# Changing a nanobody's interface with a DUF2442 domain protein

The target was a DUF2442 domain-containing protein from Cyanophyceae: MQYPKLVSVQVLEDYVLLVEFTNQDYRKYDMERLFDVAMFAPLRNVALFRSFRIEPRGHGLVWSEEIDVSEYELWTRGEVPRVEELARTQVGSL

The starting binder was a 125-residue nanobody (VHH): QVQLQESGGGTVQPGGSLKLSCSAAPELIPNLNQVGWFRQAPGQEREFVAGIYWSSGSAYYADSVKGRFTISRDNAMNAVYLQMNSVKAEDTAVYYCAAVAVRYTSTGFKVHLYWGQGTQVTVSS

A model of the two together, with the target as the first chain:
């Protein structure tokens, strides 16, 4: 089963991401839920957390060779953003 | 397609009250996740006012309207309301209703944002 690829990611607050996918769809994902997993614990450092990049083919977010999160996780476990968060992504909507 | 219809706009004196309504088309209701109110004054960008989760009724507000405005939901009328109390000149704007709808798919869900046409609120003495 193929999932939509990541197009853009921005930080809403703290460790909360707003993720845009290729099908013009969105998920809100709180990375803090993963920080109790040893692999992700280093991301408590805000500077490191904010250094993420989208994997070149859009298959996830990468912080280092050892720290990444898949589009599967973001798409399937992400939440519905608040109405005001979604409104920010739509320029000139009337 | 799915539509939202605002009503209740008009002129109100400073310190007064006004109640706005947003009616959702019946086909939107099964997928409705949130409804929000936004406003836009001349020469300004559209700004968030208040939002409510359809199923729980949990509400949230912009700091500028906390304590003065109340958002609420009416199951029987398939409507969301914005009760505006203690209105001020800076509340003058076109008020827009917006809805977040969520539709299940085989791999998850899709999120859609819909807008109403707007209703004018004018606070003048």
């Amino acid at each position: 089963m193929q999932y939509p690829k990541l197009v853009s990611v921005q930080v809403l607050e703290d460790y909360v991401l707003l993720v845009e996918f290729t099908n013009q769809d969105y998920r809100k994902y709180d990375m803090e839920r993963l920080f109790d997993v040893a692999m992700f614990a280093p991301l408590r450092n805000v500077a490191l957390f904010r250094s993420f990049r989208i994997e070149p083919r859009g298959h996830g977010l990468v912080w280092s060779e050892e720290i990444d999160v898949s589009e599967y996780e973001l798409w399937t476990r992400g939440e519905v953003p608040r109405v005001e968060e979604l409104a920010r992504t739509q320029v000139g909507s009337l | 397609q799915v539509q939202l219809q605002e009503s209740g706009g008009g002129t109100v004196q400073p310190g007064g009250s006004l109640k706005l309504s947003c009616s959702a088309a019946p086909e939107l209701i099964p997928n409705l996740n949130q409804v929000g109110w936004f406003r836009q004054a001349p020469g300004q960008e559209r700004e968030f006012v208040a939002g409510i989760y359809w199923s729980s009724g949990s509400a949230y507000y912009a700091d500028s309207v906390k304590g003065r405005f109340t958002i609420s939901r009416d199951n029987a009328m398939n409507a969301v309301y914005l009760q505006m109390n203690s209105v001020k000149a800076e509340d003058t704007a076109v008020y827009y209703c917006a809805a977040v709808a969520v539709r299940y798919t085989s791999t998850g869900f899709k999120v859609h944002l819909y807008w109403g046409q707007g209703t004018q609120v004018t606070v003048s003495s």

The site included the target's N-terminus (M1 to P4), a loop and strand (N23 to R27), helical W75, and a loop (G78 to R82) leading into a helix bearing V83, E84, L86, A87 and Q90. All structures and binding effects were computed, not measured.

Numbering runs sequentially along each chain and follows no antibody scheme. Residues below are the binder's unless labeled as the target's. Each mutant was compared with the parent sequence, meaning the best design up to that point.

## Mutant 1: V102T/F109Y

In CDR3, V102 rested against target V80, while F109 touched target R27, E79 and V80 and made a backbone hydrogen bond to target R27. Per the model, V102T/F109Y probably boosted affinity, and it became the parent sequence.

T102 only grazed target V80. Y109 lost target E79 but hydrogen-bonded to the target G78 backbone, and new bonds joined K110 to the target N23 backbone and W115 to target Q90. These may explain the gain, though neither change was isolated.

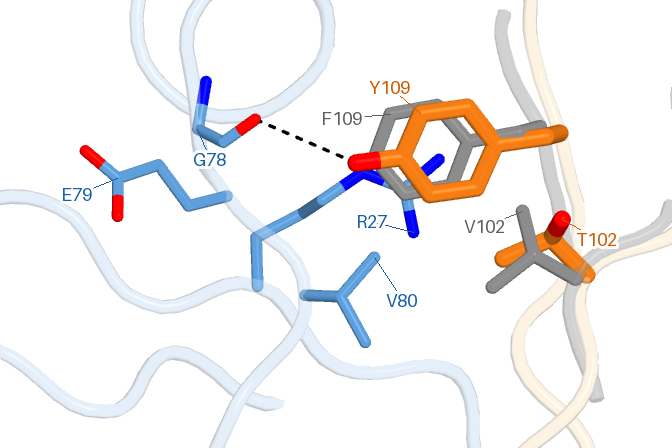
V102T/F109Y near target R27, G78, E79 and V80, with old side chains gray, new ones orange and target residues blue. Each close-up shows one of several predicted models, with close polar atoms joined by dashes; a bond that most other predictions lack is treated as absent in the text.

## Mutant 2: G36P/G51R

G36 in CDR1 lay just within reach of target V83, and G51 in CDR2 had no lasting contact. With G36P/G51R made, the binder was predicted to bind far worse.

No reliable complex emerged. Proline restricts the backbone and arginine needs much more room than glycine, so either could have disturbed the fold or the interface.

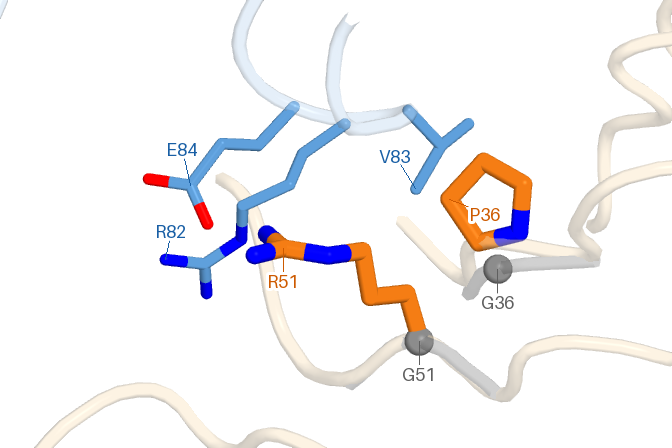
G36P/G51R laid onto the parent's pose, near target R82, V83 and E84.

## Mutant 3: Y60V/T107V/Y109F/V111L

Y60 in CDR2 lay against target R82 and bonded to the target V83 backbone. In CDR3, T107, Y109 and V111 made backbone hydrogen bonds to target W75, R27 and D25, respectively. When modeled, the four changes appeared to impair binding severely.

The binder could not be placed with confidence. Losing the ring and hydroxyl of Y60 was one plausible cause among several.

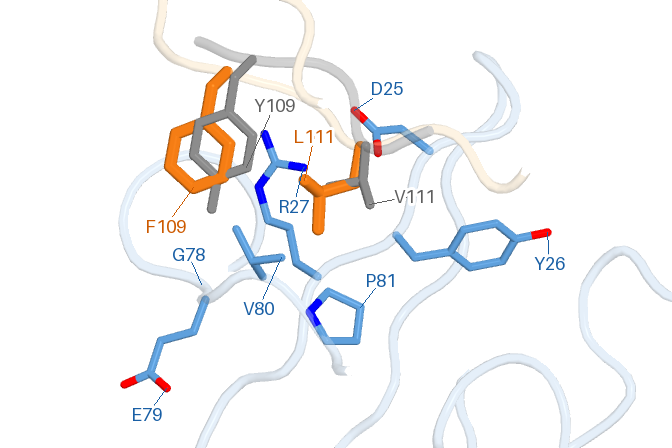
V111L and Y109F near target D25 to R27 and G78 to P81.

## Mutant 4: G36L/Y53F/V100L/T107V

G36 and CDR2's Y53 brushed target V83 and R82, respectively. V100 in CDR3 sat against target V83 and L86, and T107 met target M1, Y3 and W75. This variant behaved in the prediction as a badly compromised binder.

Its placement was too uncertain to read contacts from. Two larger side chains near target V83 might have overfilled that space.

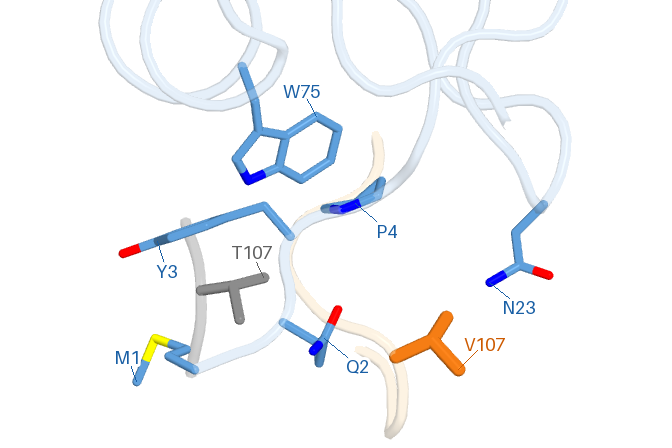
T107V laid onto the parent's pose, near target M1 to P4, N23 and W75.

## Mutant 5: N33F/Y109D

N33 in CDR1 touched target V80, and Y109 engaged target R27, G78 and V80. The N33F/Y109D variant was computed to bind much worse.

The binder shifted. F33 reached target Y26, V80 and P81, but D109 held no stable contact, and the hydrogen bonds from T107 and K110 disappeared. A short carboxylate probably could not replace the ring that had helped seat CDR3, although F33 may also have driven the shift.

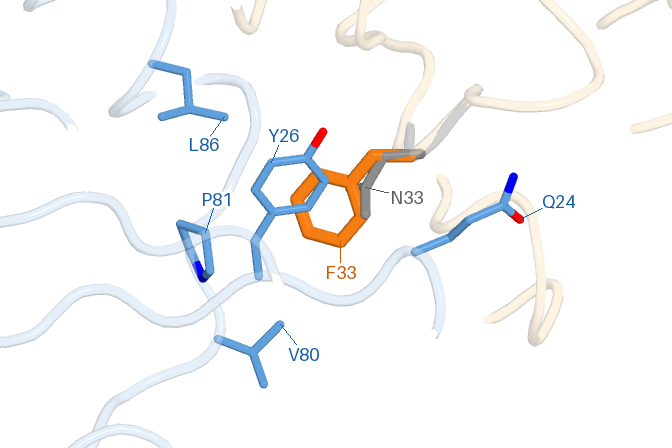
N33F near target Y26, V80 and P81, with the old binder laid onto the new pose.

## Mutant 6: Y60R/V100E

Y60 contacted target R82 and V83, while V100 covered target V83 and L86. Per the model, Y60R/V100E probably lowered affinity sharply.

R60 formed a salt bridge with target E84 but sat close to the positive charge of target R82. E100 stayed against the same two hydrophobic residues. Charge repulsion and the cost of stripping water from a carboxylate likely outweighed the salt bridge.

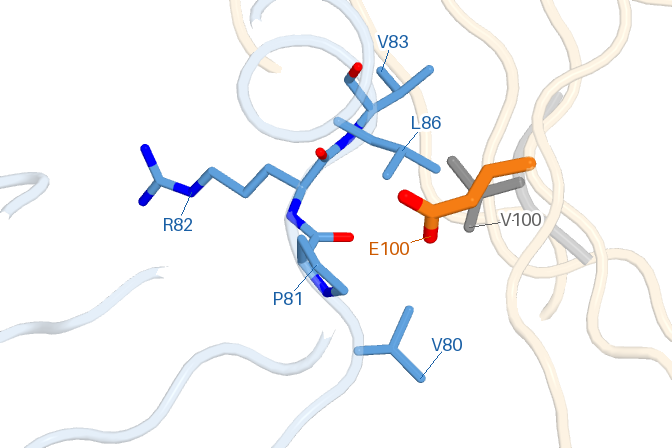
V100E beside target V80 to V83 and L86.

## Mutant 7: V100I/T107V

V100 contacted target V83 and L86. T107 touched target M1 and Y3, with a backbone bond to target W75. Once V100I/T107V was made, the binder was expected to bind worse.

I100 kept both partners. V107 touched target M1 and W75 without the hydrogen bond, while K110 lost target N23 and V111 lost target L86. Even these conservative changes seemed to unsettle CDR3.

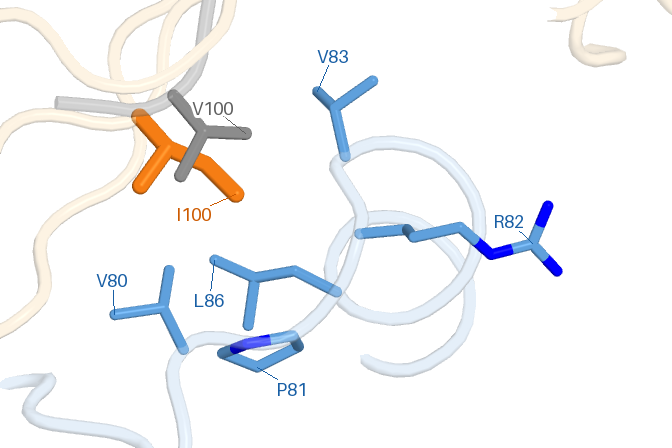
V100I beside target V80 to V83 and L86.

## Mutant 8: I29V/N33D/T102V/Y109F

I29 in CDR1 had no lasting contact. N33 touched target V80, T102 grazed it, and Y109 met target R27, G78 and V80. The modeled combination appeared to impair binding.

V29 remained unengaged. V102 regained contact with target V80, but D33 nearly lost it, and F109 lacked the bond to target G78. Either loss could have contributed.

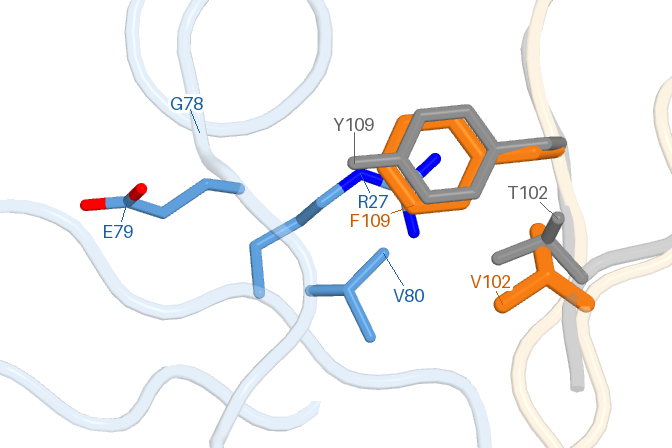
Y109F and T102V near target R27, G78, E79 and V80.

## Mutant 9: N33E/Y104D/T105I/S106P

N33 touched target V80, whereas Y104, T105 and S106 in CDR3 had no stable partners. This variant behaved as an improved binder in the model and became the parent sequence.

E33 kept target V80 and D104 stayed free, while I105 settled against target W75 and P106 against target M1. The added nonpolar contact, perhaps with a loop stiffened by proline, probably outweighed losses that included the bond from Y109 to target G78.

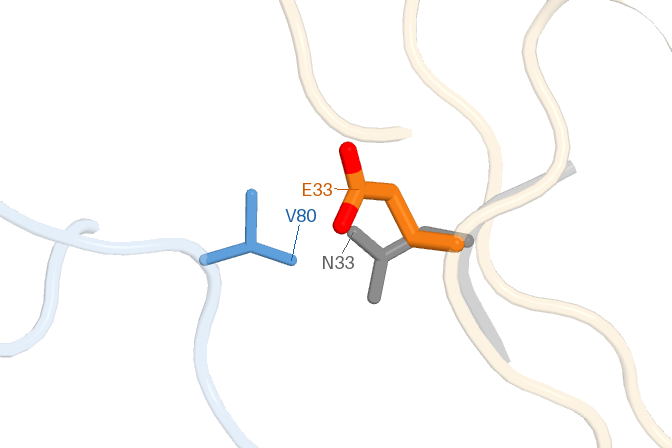
N33E beside target V80.

## Mutant 10: Y60W/P106A/T107D/Y109M

Y60 engaged target R82 and V83, P106 and T107 covered the target's N-terminus, and Y109 spanned target R27 and V80. The variant was predicted to bind far worse.

W60 gained a hydrogen bond to target E84, but A106 disengaged, D107 only skimmed target Q2 and W75, and M109 retained just its backbone bond. The broad loss of CDR3 packing was the likely problem.

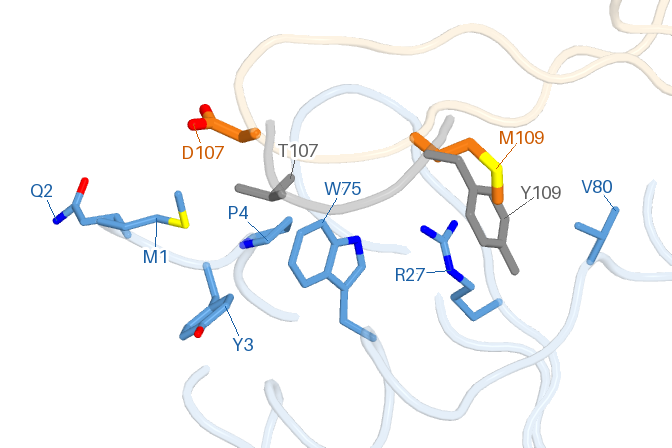
Y109M and T107D near target M1 to P4, R27, W75 and V80.

## Mutant 11: Y60D/P106L

Y60 lay on target R82 and bonded to the target V83 backbone, and P106 touched target M1. According to the model, Y60D/P106L probably cut affinity greatly.

D60 lost both contacts and put a negative charge near target E84, which suggested repulsion. L106 found no steady partner, and neighboring T107 lost target Y3 and its bond to target W75, so both changes may have hurt.

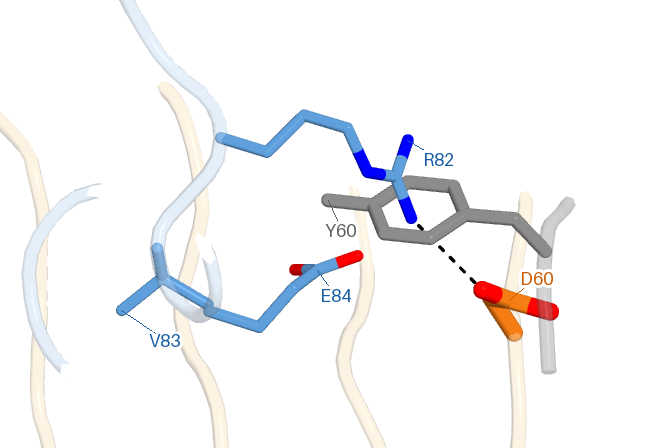
Y60D beside target R82, V83 and E84.

## Mutant 12: E33N/T102V/P106S/Y109F

These changes restored four starting residues. E33 touched target V80, T102 grazed it, P106 met target M1, and Y109 spanned target R27 and V80. With them made, the binder was predicted to bind worse.

V102 moved onto target V80 and F109 kept the tyrosine's contacts. However, N33 scarcely reached target V80, S106 disengaged and I105 lost target W75. A new salt bridge from K110 to target D25 apparently did not compensate.

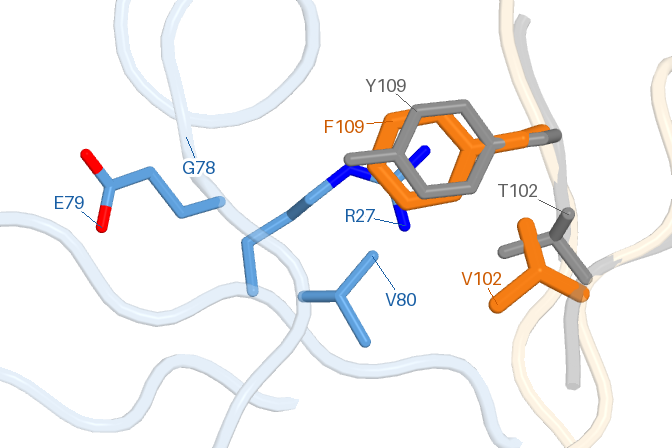
Y109F and T102V beside target R27 and G78 to V80.

## Mutant 13: E33H/Y60F/A98G/L113E

E33 touched target V80, and Y60 engaged target R82 and V83. In CDR3, A98 brushed target V83 and L113 covered target L86, A87 and Q90. Modeled together, the changes appeared to impair binding heavily.

H33 and G98 kept similar contacts, but F60 lost the hydrogen bond, E113 retained only target L86, and V111 lost its packing. The missing hydroxyl and a charge on the largely nonpolar helix face were both plausible causes.

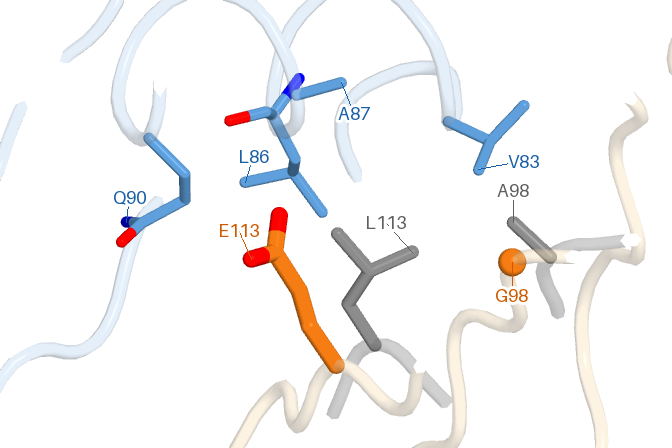
L113E and A98G near target V83, L86, A87 and Q90.

## Mutant 14: Y109F/K110S

Y109 lay across target R27 and V80, and K110 bonded to the target N23 backbone. Variant Y109F/K110S behaved in the model as roughly equivalent to the parent sequence, which was retained.

F109 preserved the tyrosine's contacts, while S110 lost the bond and only grazed target D25. This suggested that, in this background, the ring at 109 mattered more than its hydroxyl and the lysine's bond was dispensable.

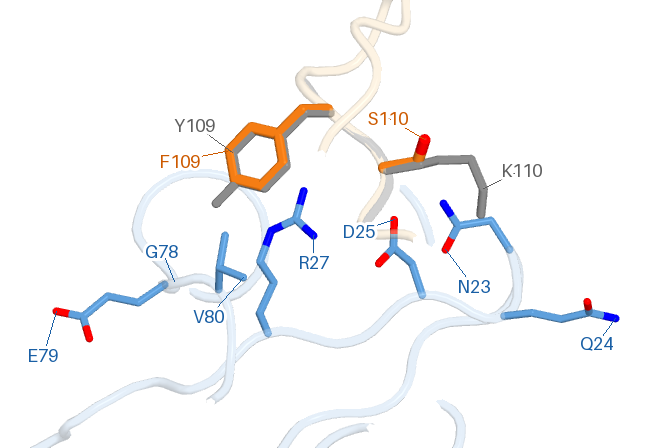
Y109F/K110S near target N23, D25, R27 and V80.

## Mutant 15: I105Q/V111Y

I105 rested on target W75. V111 fitted among target D25, V80 and L86, with a backbone bond to the aspartate. The I105Q/V111Y variant was computed to bind far worse.

No dependable structure was available to explain this. Tyrosine may have been too large for the valine's niche, and glutamine may have suited target W75 poorly.

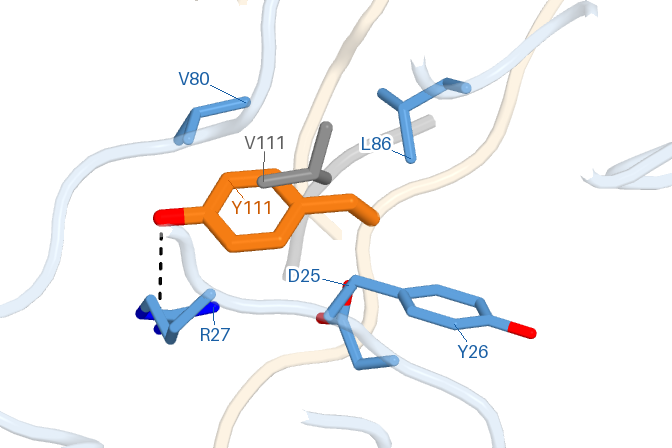
V111Y near target D25 to R27, V80 and L86.

## Mutant 16: Y53I/Y109L

Y53 had marginal contact with target R82, and Y109 lay against target R27 and V80. Per the model, Y53I/Y109L probably lowered affinity by a wide margin.

I53 had no steady contact, and L109 kept only its backbone bond. E33, I105 and V111 also lost contacts. Hydrophobicity alone seemed unable to replace a flat ring at 109, though Y53I could have shared the blame.

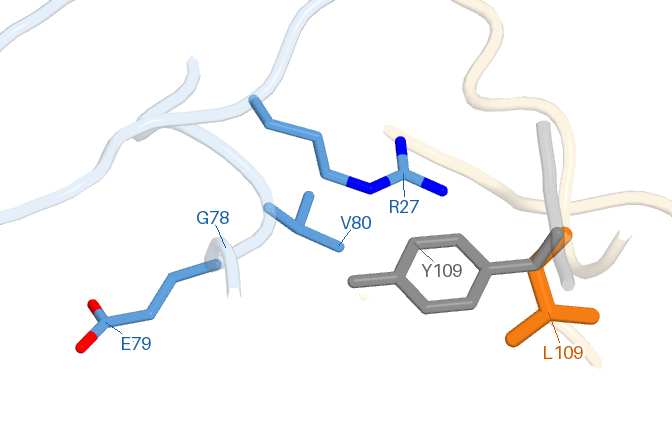
Y109L beside target R27, G78, E79 and V80.

## Mutant 17: T102R/L113I

T102 grazed target V80, and L113 covered target L86, A87 and Q90. With T102R/L113I made, the binder was expected to bind worse.

R102 gained nothing, and both I113 and V111 lost target L86. Moving the side chain's branch closer to the backbone may have spoiled the fit at 113, but an effect of the arginine could not be excluded.

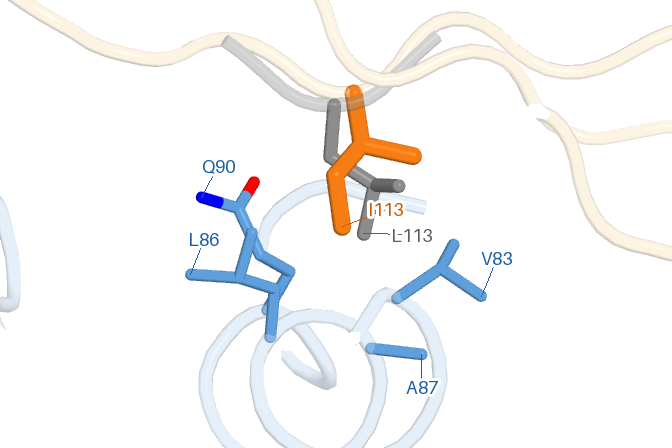
L113I beside target V83, L86, A87 and Q90.

## Mutant 18: G51K/V100A/T107K/Y109N

G51 brushed target V83, and V100 covered target V83 and L86. T107 met target M1, Y3 and W75, and Y109 spanned target R27 and V80. In the model, this set appeared to impair binding drastically.

No trustworthy binding geometry was found. Smaller residues at 100 and 109 likely removed packing, while the lysines may have added unwanted bulk and charge.

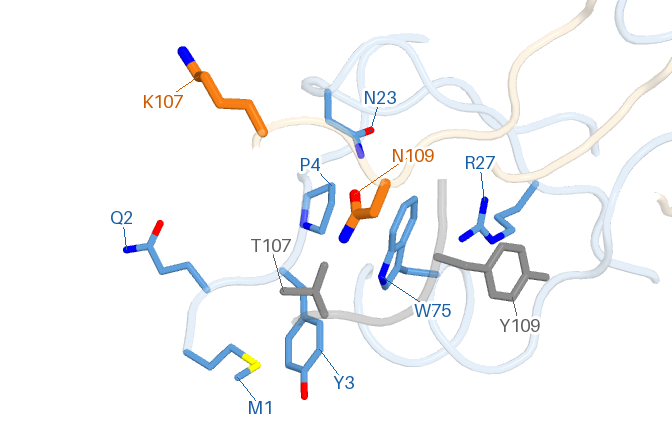
Y109N and T107K laid onto the parent's pose, near target M1 to P4, R27 and W75.

## The best design and what the predictions favored

Mutant 9 was the best overall: QVQLQESGGGTVQPGGSLKLSCSAAPELIPNLEQVGWFRQAPGQEREFVAGIYWSSGSAYYADSVKGRFTISRDNAMNAVYLQMNSVKAEDTAVYYCAAVATRDIPTGYKVHLYWGQGTQVTVSS

It carried N33E/V102T/Y104D/T105I/S106P/F109Y and was predicted to bind far better than the starting nanobody, with a confidently modeled interface.

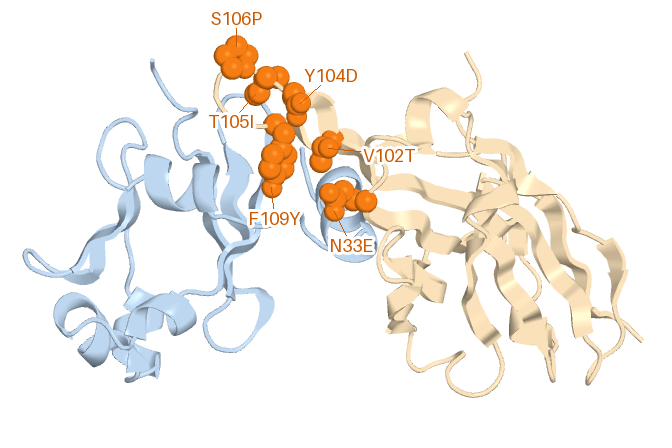
The final complex, with the target pale blue, the binder pale orange and side chains that differ from the start as orange spheres.

The predictions favored close nonpolar packing on the target helix at V83, L86 and A87, supplied by the binder's V100, V111 and L113 together with framework F38, F48 and W115. Q34 and Y60 added hydrogen bonds to the target backbone, with tyrosine offering both a hydroxyl and a ring to lay against target R82.

Along CDR3, they favored backbone bonds from 107, 109 and 111 to target W75, R27 and D25, and an aromatic residue at 109, either tyrosine or phenylalanine. Threonine suited 107, and I105 and P106 extended the nonpolar contact to target W75 and M1.

They disfavored designs that replaced the glycines at 36 and 51, put charges at 60, 100, 107, 109 or 113, removed the ring at 109, or reshaped V100, V111 or L113. Since every mutant combined changes, these preferences were inferences. Across them, an extra salt bridge or hydrogen bond did not rescue predicted binding when CDR3 packing was broadly lost.